# Maturing a Nanobody Against a Bacterial Sugar Transferase

The target is undecaprenyl-phosphate 4-deoxy-4-formamido-L-arabinose transferase from Pseudomonadota, in a sequence that may cover only one of its domains.

Target sequence: MVPFLSVVLPAKNEQGNIGLLIREIYASLSSEYRFEIVLTDDGSDDNTAQVAIDTAKEIGCQLQVVYHARSCGQSTAVLSAVRQAKGEWIITSDADGQNDPSDYPRLIHQAAQLNSEHFCVAGYRKKRLDTAWVRFQSRVANNIRQKLLNDGVPDSGCGLKLFPKNTFLMLPYFDHMHRFLPALIKRIDGEIVVCQVNHRDRNAGVSNYNAWNRAWVGIVDIMGVIWLNKRAKHPVIAKTFSNQD

Starting nanobody, numbered sequentially from its first residue: QVQLVESGGGSVQAGGSLRLSCAASGSTSSIKAMAWFRQAPGKGREGVAVISIFYAYADAVKGRFTISQDNAKNTLYLQMNSLKPEDTAMYYCAAATRFIPFDLGLSPESYAYWGQGTQVTVSS

A model of the two together, with the target as the first chain:
């Protein structure tokens, strides 16, 4: 009857982080918000999903888990979770603990001020914990992306976003599309709002994704999004007829 | 088109408890928010509690009243504990089919559909 939130967590091999993250999400939302967590276990080799299930049972948190037979990447993991989500509003967050769930209420408050059917409240990180070289490369890539795509966000790599489920399901899927959500939502005349969020150390592990691979893939993906934007049509419906009551 | 019917009102002594019910029918899948309002004689309608993607409560009822729903029965509830004589009012169920900003959740203008009300009387 009355809708609620779905917090979507794409995860692979996060058994050391996922339990604490679920507790923090519950602590941040449970007193004022109605929510579920939807976890995609994207082909983990460890106990990521079981840790999540045990934690949610212990604290009484609503949880769905979607298991991928093999890893399909973060965009596909997000899509699988959104398809299972019962909430009308989706919060996407990284499963490694680097996004701070105490920021979720700020995203929700900003979304509630919008009158648009389609929107994205996009997080941007005020303080990054990556190396200086990675931060520089990310700044260059973000600047190029903003100039080419005019998407209105300073940090397309931040995983923390809030958007309507139906808005997401209207978007064209392609690998890595989760990095272009503001541009894709703007393509369908959606409203884009930015929200400053915290960035913190992951509880376990370090990133080993090298920056030049990220830049090359980003160039190809940007060209694809430019192509999609050029082929958009925005109909205005004059009237409809239906022979159903 | 959403129809709302309240029940569960009555008389109770101060410190007692009541549970109000609001049965929703019609296009219930289009509902985005539901709320309880109350109106004392000679006063305007006052927001009491809202359920949406968020909860909201009037300051006067925080910690004493709890809003909830049963999706299987399409029913909204208001559990009222530690009732006071100033809680005496006609209580109304309301529904909206658009998302409501948090700061307008207790505003009667945000809601398009209303029930007929149920009387709650709290005696000293």
């Amino acid at each position: 009857m009355v809708p609620f939130l779905s917090v979507v967590l794409p995860a692979k091999n996060e058994q050391g982080n996922i339990g604490l993250l679920i507790r923090e999400i519950y602590a941040s939302l449970s007193s004022e918000y109605r929510f579920e967590i939807v976890l995609t276990d994207d082909g983990s080799d460890d106990n990521t999903a079981q840790v999540a299930i045990d934690t949610a049972k212990e604290i009484g948190c609503q949880l769905q888990v979607v298991y991928h037979a093999r890893s399909c990447g973060q965009s596909t993991a997000v899509l699988s979770a959104v398809r299972q989500a019962k909430g009308e509003w989706i919060i996407t967050s990284d499963a490694d603990g680097q996004n701070d769930p105490s920021d979720y209420p700020r995203l929700i408050h900003q979304a509630a001020q919008l009158n648009s059917e389609h929107f994205c409240v996009a997080g941007y990180r005020k303080k990054r914990l990556d190396t200086a070289w990675v931060r520089f490369q990310s700044r260059v890539a973000n600047n190029i992306r903003q100039k080419l795509l005019n998407d209105g966000v300073p940090d397309s790599g931040c995983g923390l976003k809030l958007f309507p489920k139906n808005t997401f399901l209207m978007l064209p899927y392609f690998d890595h599309m989760h990095r272009f959500l503001p541009a894709l939502i703007k393509r369908i005349d959606g409203e884009i709002v930015v929200c400053q969020v915290n960035h913190r150390d992951r509880n376990a592990g370090v990133s080993n994704y090298n920056a030049w691979n990220r830049a090359w893939v980003g160039i190809v993906d940007i060209m694809g999004v430019i192509w999609l934007n050029k082929r958009a049509k925005h109909p205005v419906i004059a009237k409809t007829f239906s022979n159903q009551d | 088109q959403v129809q709302l019917v309240e029940s569960g009102g009555g008389s109770v002594q101060a410190g007692g408890s009541l549970r109000l019910s609001c049965a929703a029918s019609g296009s219930t899948s289009s509902i985005k928010a539901m709320a309880w309002f109350r109106q004392a004689p000679g006063k305007g309608r006052e927001g009491v509690a809202v359920i949406s993607i968020f909860y909201a409560y009037a300051d006067a009822v925080k910690g004493r009243f709890t809003i909830s729903q049963d999706n299987a029965k399409n029913t909204l509830y208001l559990q009222m504990n530690s009732l006071k004589p100033e809680d005496t009012a006609m209580y109304y169920c309301a529904a909206a089919t658009r998302f409501i900003p948090f700061d307008l959740g207790l505003s009667p203008e945000s809601y398009a559909y209303w029930g007929q009300g149920t009387q709650v009387t709290v005696s000293s």

The structures and all the effects on binding described here were computed by a model; none was measured in a laboratory.

## S to A at position 52, I to V at position 53

The first mutant changed two neighboring CDR2 residues of the binder, S to A at position 52 and I to V at position 53. Per the model, binding after this pair of mutations, relative to the reference, moved downward. The starting design therefore remained the reference.

In that design, the backbone of binder S52 hydrogen-bonded to target R34. Binder I53 lay against target F4, L5 and W89, and its backbone paired with that of R34. The mutant was not placed reliably, so its new contacts cannot be read. One plausible inference is that valine, being shorter than isoleucine, covered less of this hydrophobic patch. The separate contribution of A52 is unknown.

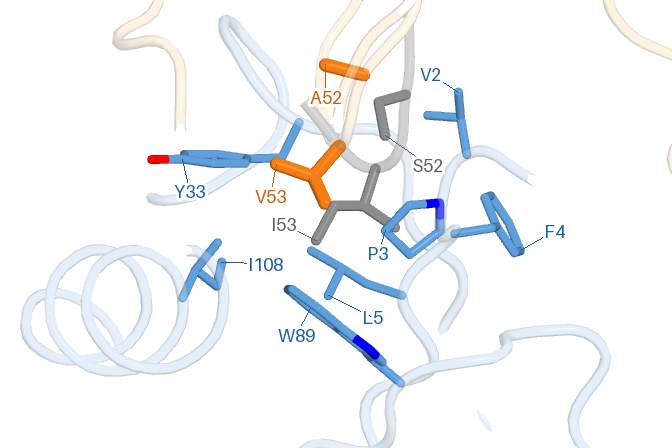
Close-up of S to A at position 52 and I to V at position 53, with the old side chains in gray, the new ones in orange and target residues, including F4, L5 and W89, in blue. The close-ups each come from a single predicted structure, whose polar contacts are dashed; a bond that most other predictions lack is treated as absent in the text.

## S to E at position 52, I to M at position 100

This mutant carried S to E at position 52, in CDR2, and I to M at position 100, in CDR3. For this binder, the combination was predicted to hinder binding, and by a large margin. The reference did not change.

Before the mutations, S52 offered target R34 a hydrogen bond from its backbone, while I100 made only slight contact with target A112. The model gave no dependable placement for the mutant, leaving the fate of both contacts open. Glutamate is negative and R34 is positive, so simple charge matching would not have forecast this result. The known contacts do not explain the size of the loss, nor do they show which mutation was responsible.

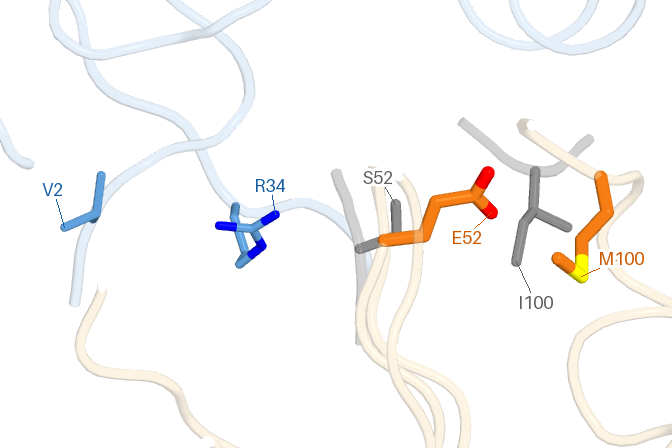
Close-up of S to E at position 52 and I to M at position 100, with target residues V2 and R34.

## F to Y at position 54, L to R at position 104

Here F became Y at position 54, in CDR2, and L became R at position 104, in CDR3. The pair was evaluated for its effect on binding to the target, and the predicted call was favorable. This mutant became the new reference, carrying both mutations forward.

Binder F54 had packed against target Y33, and Y54 did the same. The exchange kept an aromatic ring beside another aromatic residue while adding a polar hydroxyl group, which may suit this spot; that is an inference. Position 104 had no steady contact with the target either before or after. The contacts thus offer no direct account of what R104 did, and the gain belongs to the pair rather than to either mutation alone.

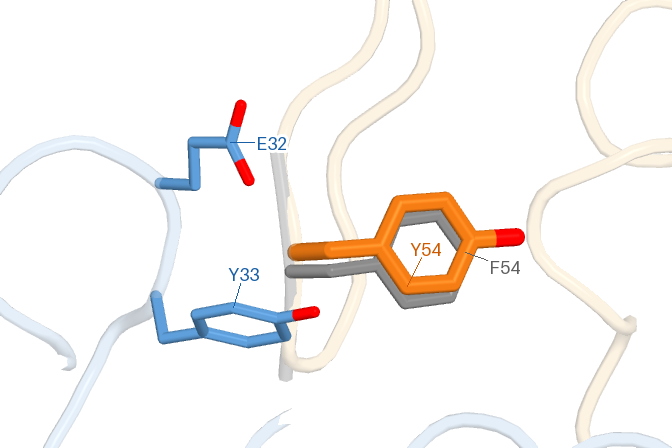
Close-up of F to Y at position 54, with target residues E32 and Y33.

## I to T at position 51, Y to L at position 55

Two more CDR2 residues changed in this mutant: I to T at position 51 and Y to L at position 55. The predicted effect on binding, judged against the reference, was a reduction. Neither mutation was kept.

In the reference, binder I51 packed on target V2 and R34. Binder Y55 also packed on R34, and its backbone hydrogen-bonded to the backbone of target E32. In the mutant, T51 and L55 made only slight contact with those same residues, and the backbone bond to E32 was gone. Threonine is smaller and more polar than isoleucine, and leucine lacks tyrosine's aromatic ring, so a weaker hold around R34 is a reasonable inference. The two effects cannot be separated.

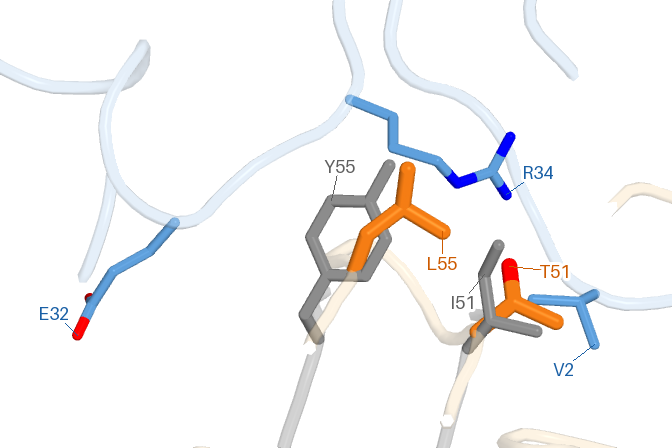
Close-up of I to T at position 51 and Y to L at position 55, with target residues V2, E32 and R34.

## I to F at position 53, F to W at position 99

This mutant enlarged two hydrophobic side chains, with I to F at position 53 in CDR2 and F to W at position 99 in CDR3. Per the model, the pair probably impaired recognition of the target. The reference stayed in place.

Binder I53 had been packing on target P3, F4, W89 and I108. F53 kept I108 and the backbone bond to R34, but it exchanged P3, F4 and W89 for L5 and Y33. At position 99, tryptophan still touched target P3 and W89 but lost the reference's contact with E88. The likely inference is that added bulk displaced contacts that the smaller side chains had made well. Hydrophobic character alone was apparently not enough.

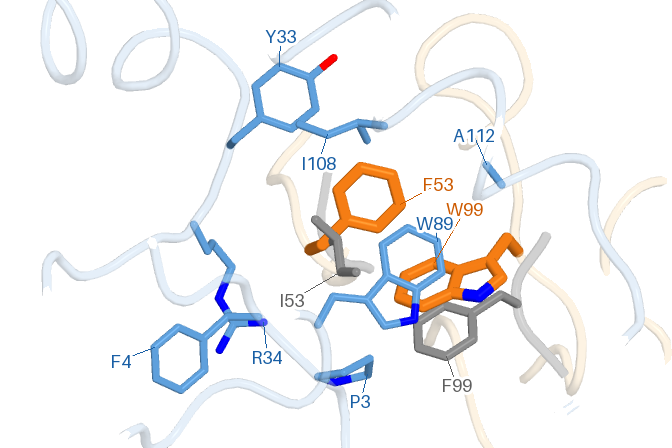
Close-up of I to F at position 53 and F to W at position 99, with target residues including P3, F4, Y33, W89 and I108.

## P to G at position 101, G to I at position 105

Both mutations in this mutant fell in CDR3: P to G at position 101 and G to I at position 105. In the mutant, predicted recognition of the target was far better. It became the new reference, with G101 and I105 carried forward.

Binder P101 had packed on target A112 and Q113. G101 gave up that side-chain packing but formed a backbone-to-backbone hydrogen bond with A112. Glycine is much more flexible than proline, which may have let the loop make this bond; that is an inference. Position 105 made no steady target contact with either residue. Its part in the gain is unresolved, since the two mutations arrived together.

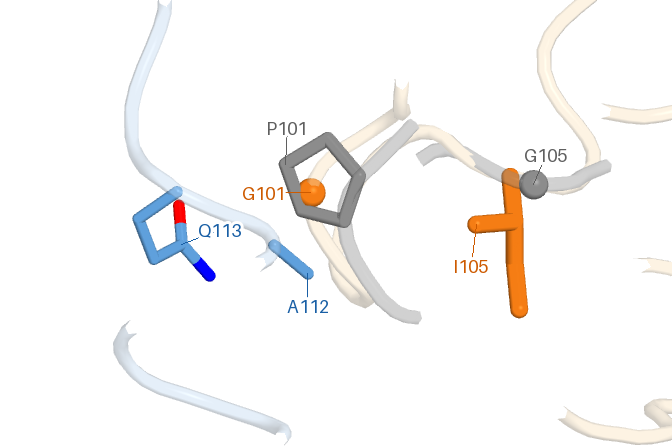
Close-up of P to G at position 101 and G to I at position 105, with target residues A112 and Q113.

## Y to Q at position 54, G to P at position 101

This mutant combined Y to Q at position 54, in CDR2, with G to P at position 101, in CDR3, the latter restoring the starting residue. Per the model, binding after these mutations, relative to the reference, moved downward. Y54 and G101 were retained.

Q54 still packed on target Y33, but it did so without an aromatic ring. P101 packed on target Q113, and the backbone bond between G101 and A112 disappeared. Losing that bond is a plausible reason for the decline, in keeping with the earlier mutant that introduced glycine. Still, the change at position 54 could have contributed, so this was not a clean test of either position.

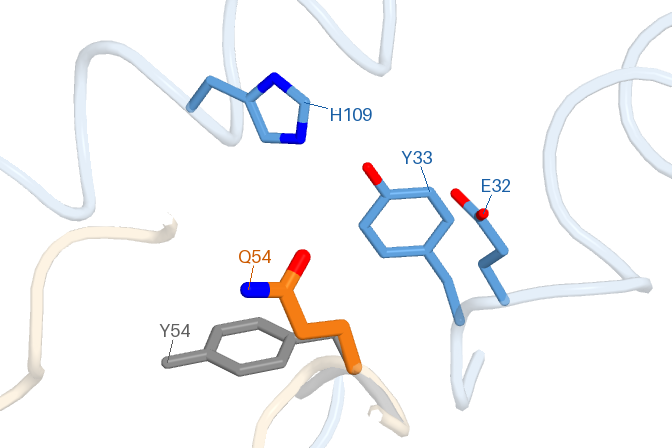
Close-up of Y to Q at position 54, with target residues E32, Y33 and H109.

## A to S at position 96, S to E at position 107

The next mutant had A to S at position 96 and S to E at position 107, both in CDR3. For this binder, the pair was predicted to be binding-neutral. The reference was left unchanged.

Neither position had a steady contact with the target, and neither gained one. S96 added a small polar group and E107 a negative charge, but both remained away from the target. The simplest inference is that these changes had little at the interface to disturb. A neutral pair could also hide two small, opposing effects.

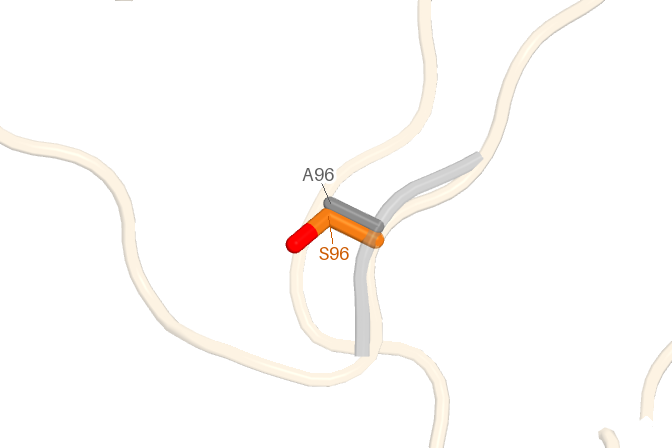
Close-up of A to S at position 96, where no target residue is close enough to be drawn.

## L to F at position 106, S to E at position 107

S to E at position 107 returned in this mutant, now joined by L to F at position 106, also in CDR3. The combination was evaluated for its effect on binding to the target, and the predicted call was favorable. It became the new reference, carrying F106 and E107.

Neither residue steadily touched the target before or after, so direct contacts do not explain the gain. Because E107 had also been present in the neutral mutant with S96, F106 is the likelier source of the benefit. That remains an inference, as F106 was not tried alone. Its larger aromatic side chain might influence the loop from within the binder.

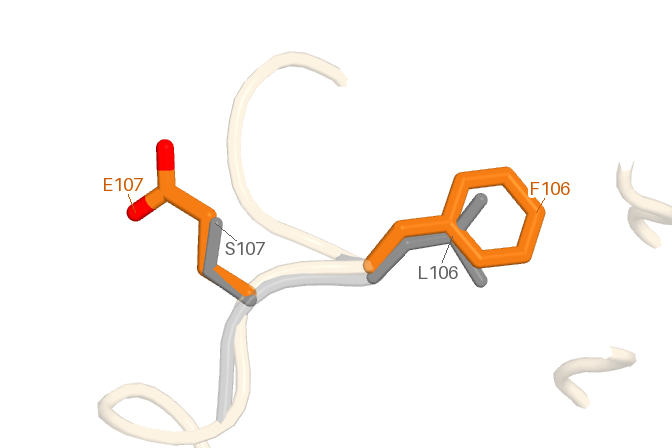
Close-up of L to F at position 106 and S to E at position 107, where no target residue is close enough to be drawn.

## S to Q at position 52, F to Y at position 102

This mutant paired S to Q at position 52, in CDR2, with F to Y at position 102, in CDR3. The predicted effect on binding, judged against the reference, was a large reduction. The reference kept S52 and F102.

Q52 preserved the backbone hydrogen bond to target R34. The change at position 102 was more visible: F102 had packed on target I108, H109 and A112, whereas Y102 held no steady contact. Elsewhere, binder K32 lost its packing and salt bridge with target E88. Tyrosine's added hydroxyl may be less welcome at this largely hydrophobic contact, though the pairing leaves the contribution of Q52 uncertain.

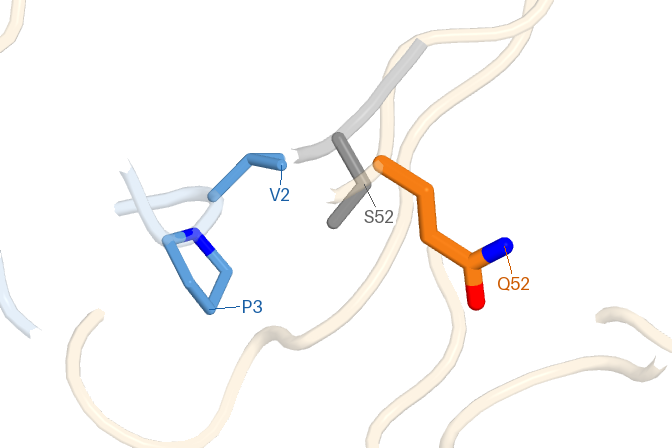
Close-up of S to Q at position 52, with target residues V2 and P3.

## T to S at position 28, K to A at position 32

Both mutations here were in CDR1: T to S at position 28 and K to A at position 32. Per the model, the pair probably impaired recognition of the target, and severely. Neither was carried forward.

S28 made the same slight contact with target M1 that T28 had made. K32, however, had packed on target E88 and formed a salt bridge with it, while A32 only grazed V2 and P3. Alanine has no charge with which to pair with the negative E88, a likely reason for the loss. Some neighboring contacts also vanished, including that of binder I31 with M1 and that of binder F99 with E88.

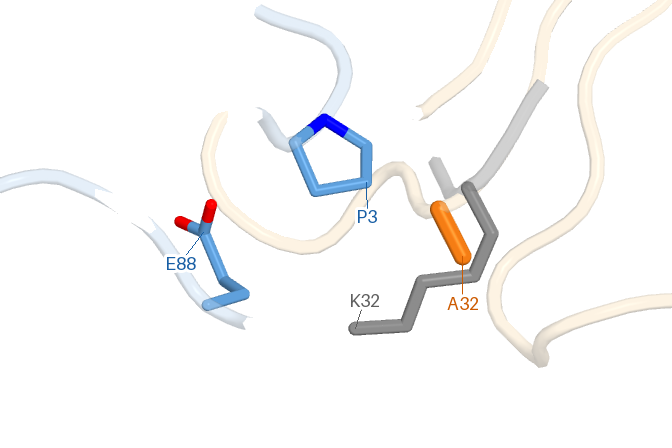
Close-up of K to A at position 32, with target residues P3 and E88.

## I to R at position 53, G to L at position 101

This mutant brought I to R at position 53, in CDR2, together with G to L at position 101, in CDR3. In the mutant, predicted recognition of the target was far poorer. The reference again stood.

I53 had packed on target P3, F4 and W89, with a backbone bond to R34, and G101 had its backbone bond to A112. No trustworthy placement emerged for the mutant, so what replaced these contacts is unknown. Arginine would bring a positive charge to a hydrophobic patch that also lies near the positive R34, which is a plausible reason for the loss. L101 may have added to it.

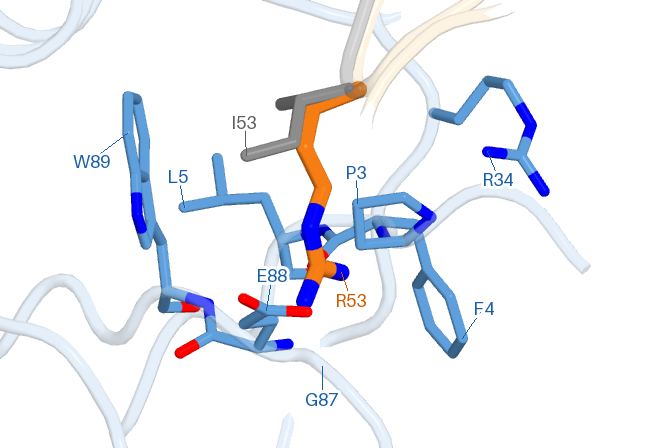
Close-up of I to R at position 53, laid onto the earlier design's pose, with target residues including P3, F4, R34 and W89.

## T to H at position 28, F to Y at position 102

F to Y at position 102 appeared again, this time with T to H at position 28 in CDR1. Per the model, binding after these mutations, relative to the reference, moved sharply downward. F102 and T28 stayed.

H28 touched target M1 only slightly, as T28 had. Y102 kept its packing on target H109 but lost I108 and A112. As in the earlier mutant with tyrosine here, the added polar group may have fitted poorly against the hydrophobic part of this surface. Seeing a large predicted loss with two different partners strengthens the case for phenylalanine, without fully isolating it.

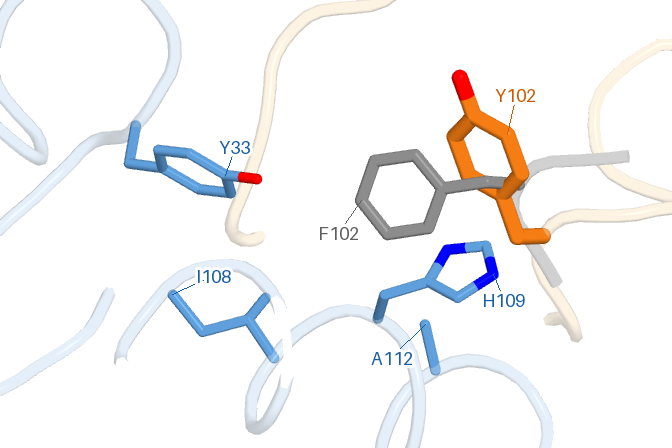
Close-up of F to Y at position 102, with target residues Y33, I108, H109 and A112.

## K to R at position 32, S to G at position 52

The last mutant combined K to R at position 32, in CDR1, with S to G at position 52, in CDR2. For this binder, the pair was predicted to hinder binding strongly. The reference was not replaced.

R32 kept the salt bridge to target E88 but not the packing against it, and G52 kept the backbone bond to R34. Binder I51 lost V2, F99 lost E88 and F102 lost I108, while N71 gained packing on M1. Positive charge at position 32 was thus not sufficient in this combination. The contacts only partly explain so large a loss, and they do not divide it between the two mutations.

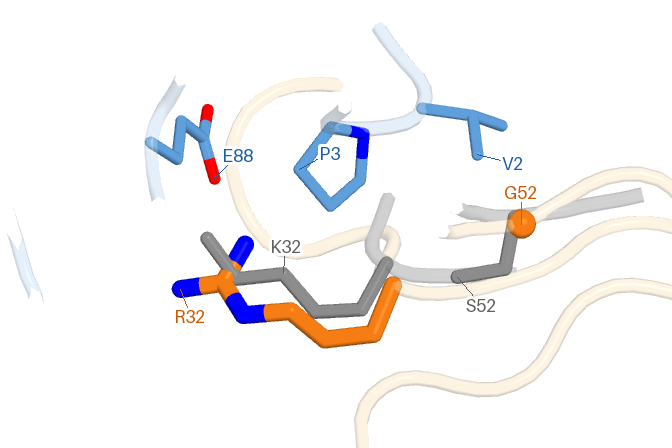
Close-up of K to R at position 32 and S to G at position 52, with target residues V2, P3 and E88.

## The final design

The best design overall was the mutant that introduced F106 and E107. It also carried Y54, R104, G101 and I105 from the earlier gains, and its binding was predicted to be far better than that of the starting nanobody.

Final nanobody sequence: QVQLVESGGGSVQAGGSLRLSCAASGSTSSIKAMAWFRQAPGKGREGVAVISIYYAYADAVKGRFTISQDNAKNTLYLQMNSLKPEDTAMYYCAAATRFIGFDRIFEPESYAYWGQGTQVTVSS

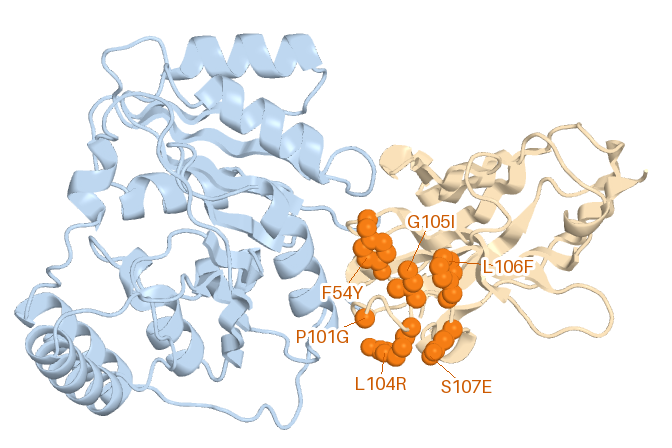
The whole final complex, with the target in pale blue, the binder in pale orange and the side chains that differ from the start shown as orange spheres.

## What this target wants from a binder

The predictions favor a hydrophobic core built from binder I53, F99 and F102. I53 met target P3, F4 and W89, and every mutant with valine, phenylalanine or arginine there was predicted to be worse. F102 covered I108, H109 and A112, and tyrosine accompanied large losses twice. Tryptophan at position 99 appeared in only one, weaker mutant.

At the edge, target E88 favors a positive partner, with lysine at position 32 the safest choice: alanine lost the salt bridge, and arginine kept it yet still came with a large loss. Near R34, I51 and Y55 are best kept, though they were changed only together. S52 also merits caution, since alanine, glutamate, glutamine and glycine all appeared in worse mutants, even where its backbone bond survived.

An aromatic residue at position 54 suits target Y33, and glycine at position 101 suits the backbone bond to A112; both preferences rest on paired mutations. Finally, positions 104 to 107 never steadily touched the target, yet changes there accompanied predicted gains. They deserve testing one at a time, while polar or oversized replacements in the hydrophobic core are best avoided.